The target is a type III secretion system protein from Vibrio. The site considered here consists of loops together with neighbouring strand and helix residues, and the binder is an antibody Fv.

Target sequence: MDLQVLRNVEQLVSLLRLPQTEVAEILEIHQSPYGLRLEVIGERLMLTSWLLEIDSLELDYALKQNQPERFKGLPQRLFIIKNKLFISALCPSQFDARQWFWVCKKQREFLIQLVGGKNVCQ

Starting antibody: VH: QVQLVQSGAEVKKPGASVKVSCKASGYTFGYESMHWVRQAPGQGLEWMGRILLDDGDTKYAPRLQDRVTMTRDTSTSTVYMELSSLRSEDTAVYYCARKVKPDKMYWGQGTTVTVSS VL: DVVMTQSPLSLPVTLGQPASISCKSSQSLDLSEDISFLNWFQQRPGQSPRRLIYWASNRASGVPDRFSGSGSGTDFTLKISRVEAEDVGVYYCMQNLEGRWTFGQGTRLEIK

This is the structural model for those sequences.
């Protein structure tokens, strides 16, 4: 792992207020009802967020809500495993810990918004 | 409208098994779960487990996991709950329930299972 | 396992008076400030359960506005502003965290 990437991951762990965690190329964090996976791929970081199982998901709605503007043009991959909705992004190599933290925050906001279904009562 | 129609009442002897069906109708097929809940006479609601309709994955209540099996038949939009090694305390009304959206939940009419010697 | 505890278990009420039912969970049910995995159900005699409230405070479709839910974290309340004769039945809170359901013991509401 590159020393600069290591330092940025350490800073991200601090920003996320995680307990003392040994930094590795793959970190998987469970903070019910959220999950987060950090994976270092070369100089880039893959960020994956998910929610624990909810009773119902509408994938078509989730796909429509995945607009480029929500993530300042950073593509997000959506997928479902065992009724859990995952959102994942491979961040550019120029991103630092603050930008990674922003992506994590936006991923969680997106997942919460989908559960809340702004159009549920329409 | 979505409807959940359950199979009819059953009378069983201790040690037997019962298999209750729940047929869904309407336009709600997707990434959803079907839950089973039972209620013994004069008692509260007890969750038994759920099955995911798309891949058949199950979660069961720990108290029942050794005796309950849930399956589905996607071609008929039907879910099954089987409870084995029946005892008198399994006498109850068995409900299927399905949550379609946060504000939309549907319950079957209930199936009475009586276990008597 | 999440434990759900209701109080009171029996609630005699005079017609037109308010009613309040408490529900406590053994762990937080919150997803966000606006979403908790807490539901309220009504079961009238001889009928299937009917959901009244989802996400702690949101009324389900067709539920009269005299029913309201509140609370967050581990403490939740269902209120009926003015009890009507049709409100007789048993009320359950239910958590649905992680695809598992846990019901409270139920509160039997009766007219004095």
């Amino acid at each position: 792992m590159d020393l600069q990437v290591l330092r940025n991951v350490e800073q991200l762990v601090s920003l996320l207020r995680l307990p003392q965690t040994e930094v590795a190329e793959i970190l998987e964090i469970h903070q019910s009802p959220y999950g987060l996976r950090l994976e270092v791929i070369g100089e880039r970081l893959m960020l994956t967020s998910w929610l624990l199982e909810i009773d119902s998901l509408e994938l078509d709605y989730a796909l429509k809500q995945n607009q480029p503007e929500r993530f300042k043009g950073l593509p997000q991959r959506l997928f479902i495993i065992k009724n859990k909705l995952f959102i994942s992004a491979l961040c550019p190599s120029q991103f630092d810990a603050r930008q990674w933290f922003w992506v994590c925050k936006k991923q969680r906001e997106f997942l919460i918004q989908l559960v809340g279904g702004k159009n549920v009562c329409q | 409208q979505v409807q959940l129609v359950q199979s009819g009442a059953e009378v069983k002897k201790p040690g037997a098994s019962v298999k209750v069906s729940c047929k869904a109708s309407g336009y709600t097929f997707g990434y959803e779960s079907m839950h089973w809940v039972r209620q013994a006479p004069g008692q509260g609601l007890e969750w038994m487990g759920r099955i995911l309709l798309d891949d058949g994955d199950t979660k069961y209540a720990p108290r029942l996991q050794d005796r309950v099996t849930m399956t589905r038949d996607t071609s008929t939009s039907t879910v099954y709950m089987e409870l084995s090694s029946l005892r008198s305390e399994d006498t109850a009304v068995y409900y299927c329930a399905r949550k379609v959206k946060p504000d939309k939940m549907y319950w079957g009419q209930g199936t009475t299972v009586t276990v008597s010697s | 396992d999440v434990v759900m505890t209701q109080s009171p278990l029996s609630l005699p009420v005079t017609l037109g008076q308010p009613a309040s039912i408490s529900c406590k969970s053994s762990q937080s049910l919150d997803l966000s400030e606006d979403i908790s995995f807490l539901n309220w159900f009504q079961q009238r005699p001889g009928q299937s359960p009917r959901r009244l409230i989802y996400w702690a405070s949101n009324r389900a479709s067709g539920v009269p506005d005299r029913f309201s839910g509140s609370g967050s974290g581990t403490d939740f309340t269902l209120k009926i502003s003015r009890v009507e004769a049709e409100d007789v039945g048993v009320y359950y809170c239910m958590q649905n965290l992680e695809g598992r359901w846990t019901f409270g013991q139920g509160t039997r509401l009766e007219i004095k």

Residues are numbered sequentially along each chain, not by an antibody numbering scheme. All the structures and binding effects that follow are computed predictions, not measurements. Each design is compared with the parent sequence, meaning the best design up to that point.

## Design 1

Following two light-chain mutations, asparagine in place of Glu98 and tyrosine in place of Trp101, the antibody is predicted to bind far more weakly. In the parent's CDR-L3, Glu98 rests against target Leu52 and Trp101 hydrogen-bonds to target Asp55. Tyrosine may be unable to reproduce the geometry of that bond, but the variant has no reliable pose, and this pair cannot tell us which mutation is responsible. Both are dropped.

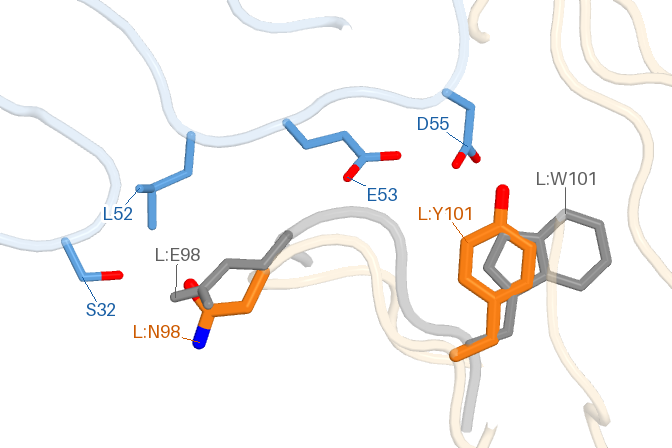
Light-chain Asn98 and Tyr101 are overlaid on the parent pose near target Leu52, Glu53 and Asp55, with old side chains gray, new ones orange and target residues blue. Dashes in these pictures mark polar contacts in a single prediction; the discussion ignores those that don't recur across predictions.

## Design 2

Taken together, glutamate in place of heavy-chain Asp57, valine in place of light-chain Ser32 and histidine in place of light-chain Trp101 are expected to make binding far less tight. The original residues respectively form a salt bridge with target Lys82, touch target Ile112 and hydrogen-bond to target Asp55. The new contacts cannot be modelled with confidence. Both designs so far replace light-chain Trp101, which makes its loss a suspect, though an unproven one. The parent stays.

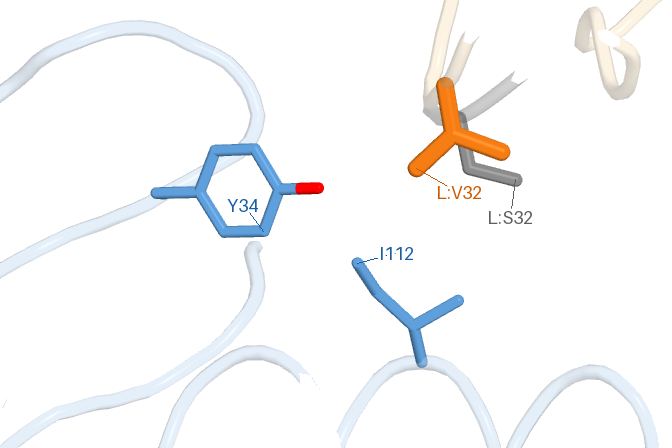
Valine in place of light-chain Ser32 is overlaid on the parent pose beside target Tyr34 and Ile112.

## Design 3

With glutamine in place of heavy-chain Glu32, histidine in place of heavy-chain Asp54 and asparagine in place of light-chain Gly99, the target is predicted to be engaged better. Heavy-chain Gln32 settles against target Ser56, whereas glutamate only grazed the target, and heavy-chain His54 brushes target Asn83, where aspartate had no steady contact. Light-chain Asn99 exchanges glycine's backbone bond to target Glu53 for a side-chain bond, and lies against target Glu53 and Asp55.

Target Asp55 also switches hydrogen-bond partners, from light-chain Asn96 and Trp101 to heavy-chain Ser33. Removing two negative charges plausibly suits this acidic loop, although no mutation is isolated here. All three are carried forward.

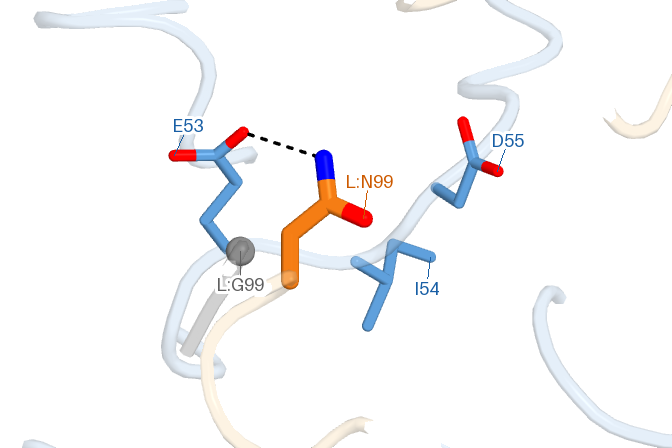
Asparagine in place of light-chain Gly99 appears with target Glu53, Ile54 and Asp55.

## Design 4

With valine in place of light-chain Glu98, the antibody's modelled grip is far looser. Valine might seem a natural partner for target Leu52, which the glutamate touches, yet no dependable pose emerges. Branching so close to the backbone may distort CDR-L3. Glutamate is retained.

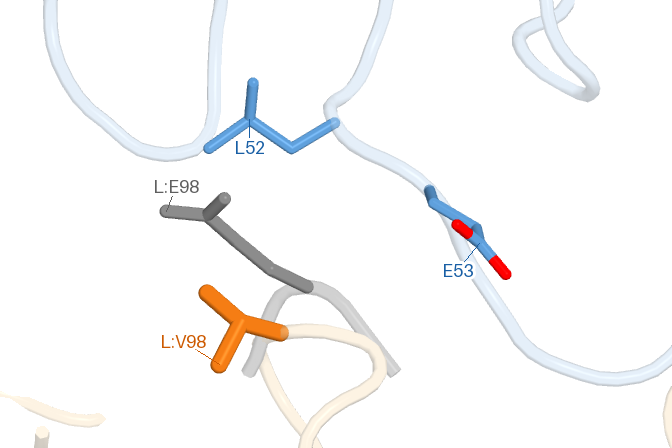
Valine in place of light-chain Glu98 is overlaid on the parent pose near target Leu52 and Glu53.

## Design 5

Should arginine be adopted in place of light-chain Asn99, the target is expected to be held far more weakly. Asparagine fits against target Glu53 and Asp55, so a positive charge looks attractive. The variant's pose is uncertain, however, and arginine may simply be too large for the space. The parent stays.

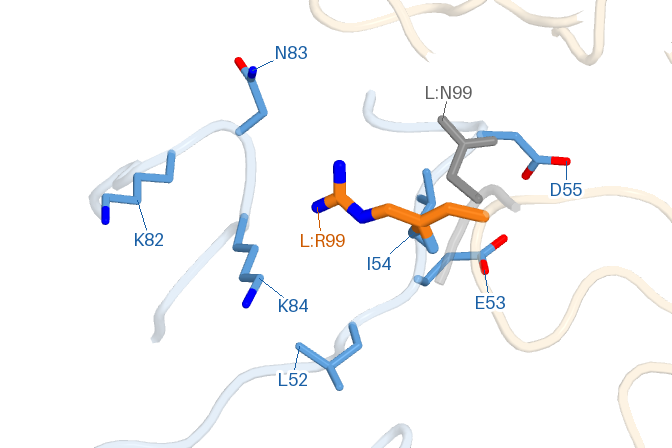
Arginine in place of light-chain Asn99 is shown with target Leu52 through Asp55 and Lys82 through Lys84.

## Design 6

Glutamine in place of light-chain Leu31 sends predicted affinity sharply down. This CDR-L1 leucine nestles among target Pro33, Tyr34, Leu51, Ile112 and Val115, and its backbone hydrogen-bonds to that tyrosine. Glutamine yields no trustworthy pose, probably because burying a polar amide in such a hydrophobic patch is costly. Leucine is kept.

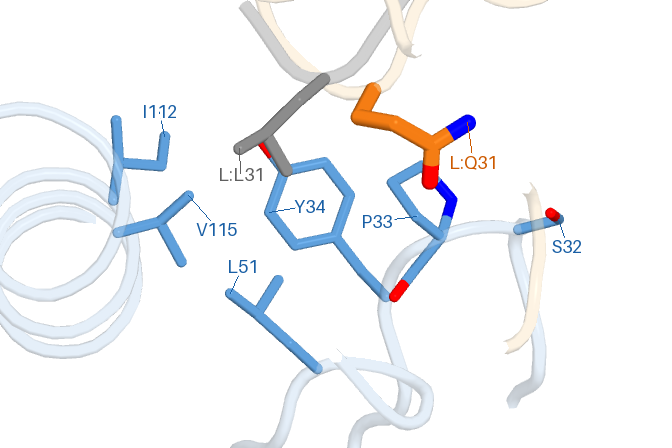
Glutamine in place of light-chain Leu31 is overlaid on the parent pose among target Pro33, Tyr34, Leu51, Ile112 and Val115.

## Design 7

Following a return to glycine in place of light-chain Asn99, the antibody is predicted to bind about as strongly as before. Glycine only skims target Glu53 and Asp55, but heavy-chain Tyr31 gains a backbone bond with target Leu57, and heavy-chain Ser33 rearranges its bonds to target Asp55. These shifts may compensate. The result suggests that the gain in Design 3 does not depend on this asparagine, which nevertheless remains in the parent sequence.

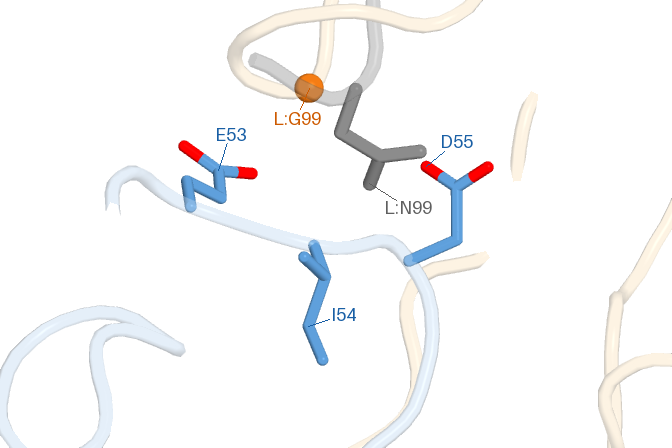
Glycine in place of light-chain Asn99 appears with target Glu53, Ile54 and Asp55.

## Design 8

Taken alone, arginine in place of heavy-chain Lys99 gives computed binding about as tight as the parent's. Both side chains reach from CDR-H3 to target Asp55, and arginine adds a salt bridge. Lysine already supplies a positive charge there, which may leave little to gain. The mutation is not kept.

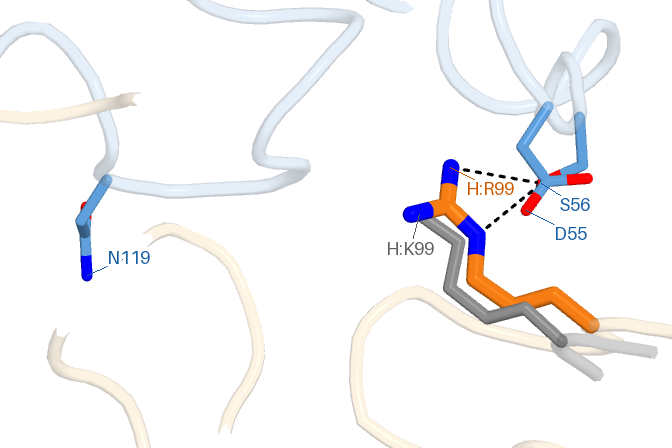
Arginine in place of heavy-chain Lys99 is shown with target Asp55, Ser56 and Asn119.

## Design 9

With serine in place of heavy-chain Pro102, the target is predicted to be engaged about as well as by the parent. Neither residue makes a lasting target contact, and CDR-H3 apparently tolerates losing proline's rigidity. The parent is unchanged.

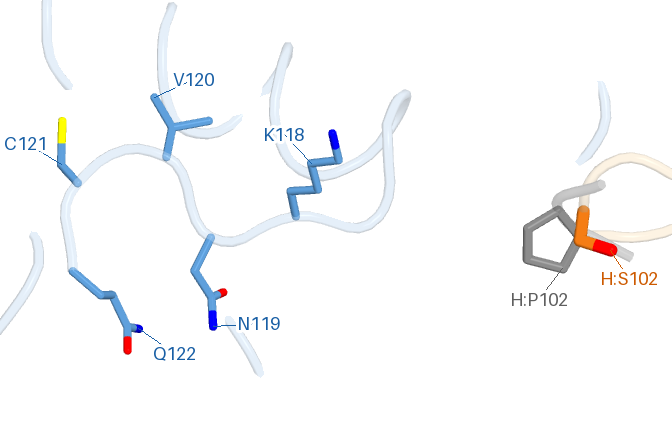
Serine in place of heavy-chain Pro102 is shown with target Lys118 through Gln122.

## Design 10

This design puts alanine in place of heavy-chain Ser33, and glycine in place of both heavy-chain His54 and light-chain Asn99. Its modelled grip is essentially no tighter or looser. Alanine loses the hydroxyl bond to target Asp55 but still bonds through its backbone, while the glycines make little or no contact. Meanwhile, light-chain Asn96 and Trp101 regain their bonds to target Asp55, and heavy-chain Tyr31 bonds to the backbone of target Leu57. The target loop seems to accept alternative partners. None of these mutations is carried forward.

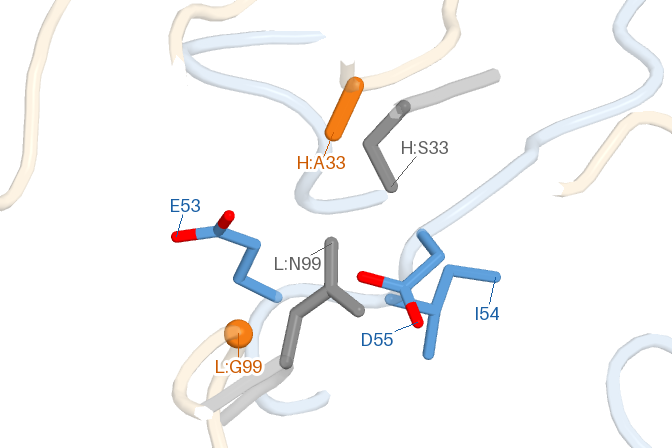
Glycine in place of light-chain Asn99 and alanine in place of heavy-chain Ser33 appear with target Glu53, Ile54 and Asp55.

## Design 11

Should lysine be adopted in place of heavy-chain His54, and tyrosine in place of light-chain Asp30, the target is expected to be held more tightly. The contacts do not explain why: lysine loses histidine's faint touch on target Asn83, and tyrosine, like aspartate, only grazes target Pro33. A more positive net charge may suit the acidic site, but neither mutation can be credited alone. Both join the parent sequence.

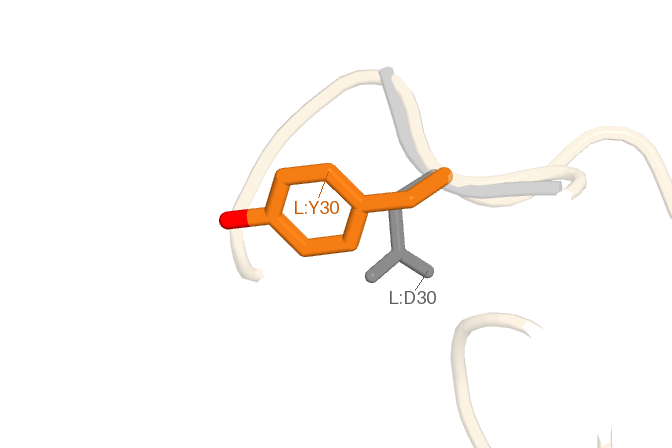
Tyrosine in place of light-chain Asp30 is shown, with no target residue close enough to draw.

## Design 12

Asparagine in place of light-chain Glu98 sends predicted affinity up. It keeps the contact with target Leu52 and adds a hydrogen bond to the backbone of target Glu53, although the heavy chain loses some contacts with target Lys82 and Asn83. A neutral amide can donate a hydrogen bond and probably eases repulsion from the acidic loop. The mutation is kept. It also appeared in Design 1, which casts further suspicion on replacing light-chain Trp101 there, though the parent sequences differ.

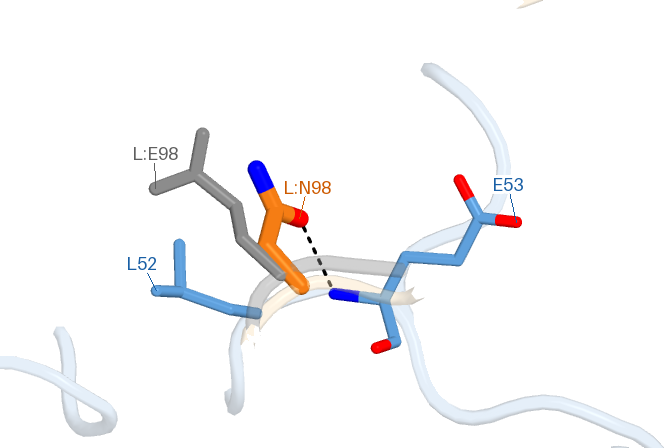
Asparagine in place of light-chain Glu98 appears with target Leu52 and Glu53.

## Design 13

Following two light-chain reversions, glutamate in place of Asn98 and glycine in place of Asn99, the antibody is predicted to bind more weakly. Contact with target Leu52 survives, but both positions lose their hydrogen bonds to target Glu53. New heavy-chain bonds to the backbone of target Asp55 and Leu57 apparently cannot make up the difference. Designs 7 and 12 point to the returning glutamate as the likelier cause. Both asparagines stay.

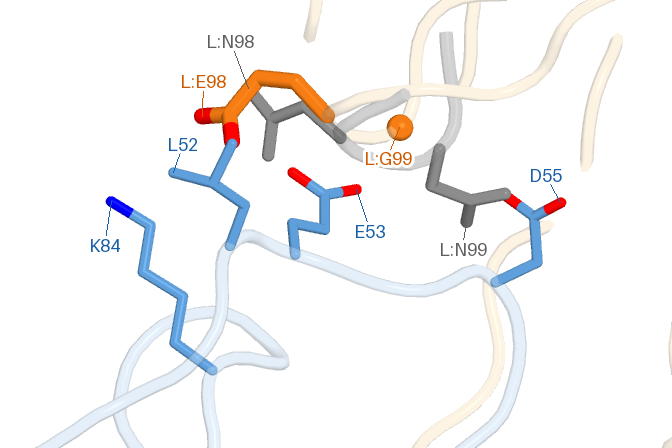
The light-chain reversions to Glu98 and Gly99 are shown with target Leu52, Glu53, Asp55 and Lys84.

## Design 14

Taken together, lysine in place of heavy-chain Tyr31 and tryptophan in place of heavy-chain Pro102 leave computed binding about as tight as the parent's. Tyrosine lies against target Leu57 and Ile80, whereas lysine merely brushes target Glu58 and Asp60. Tryptophan reaches target Gly117 and Lys118, which proline does not. A loss and a gain may be cancelling, and neither mutation is kept.

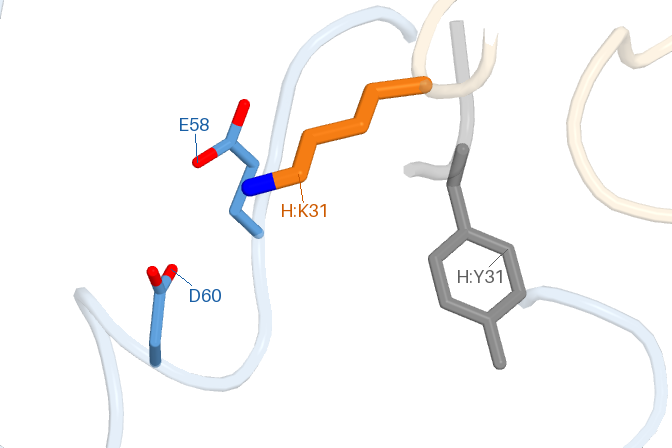
Lysine in place of heavy-chain Tyr31 appears near target Glu58 and Asp60, with the parent overlaid on the new pose.

## The resulting antibody

Design 12 is the best overall, with a confidently modelled interface and far better predicted binding than the starting antibody. It carries heavy-chain Gln32 and Lys54, and light-chain Tyr30, Asn98 and Asn99.

Final sequence: VH: QVQLVQSGAEVKKPGASVKVSCKASGYTFGYQSMHWVRQAPGQGLEWMGRILLKDGDTKYAPRLQDRVTMTRDTSTSTVYMELSSLRSEDTAVYYCARKVKPDKMYWGQGTTVTVSS VL: DVVMTQSPLSLPVTLGQPASISCKSSQSLYLSEDISFLNWFQQRPGQSPRRLIYWASNRASGVPDRFSGSGSGTDFTLKISRVEAEDVGVYYCMQNLNNRWTFGQGTRLEIK

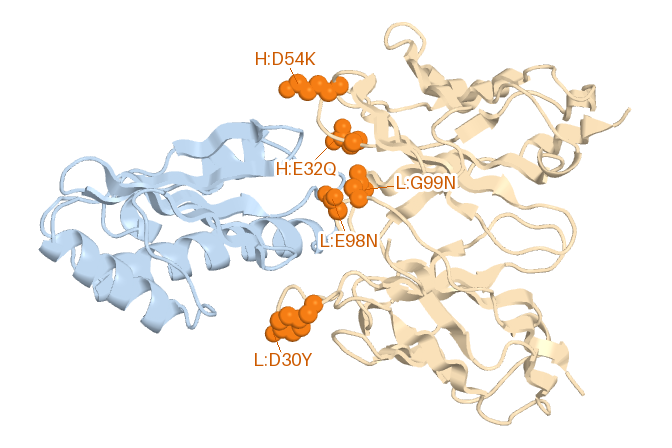
The final complex shows the target in pale blue and the antibody in pale orange, with side chains that differ from the start as orange spheres.

The predictions favor hydrophobic side chains against the target's nonpolar patch. Light-chain Leu31 sits among target Tyr34, Leu51, Ile112 and Val115, with light-chain Ile35, Phe37 and Trp55 covering nearby surface.

Around the target's acidic loop, they favor hydrogen-bond donors and fewer negative charges. Heavy-chain Arg50 and Lys59 pair with target Glu53, light-chain Asn98 bonds to its backbone, and heavy-chain Ser33 and Lys99 meet target Asp55. Light-chain position 99 does best with a compact residue, either asparagine or glycine, while heavy-chain position 102 appears permissive.

The predictions argue against polar glutamine at light-chain position 31, branched valine at 98 and bulky arginine at 99. More tentatively, they also favor leaving light-chain Trp101 alone.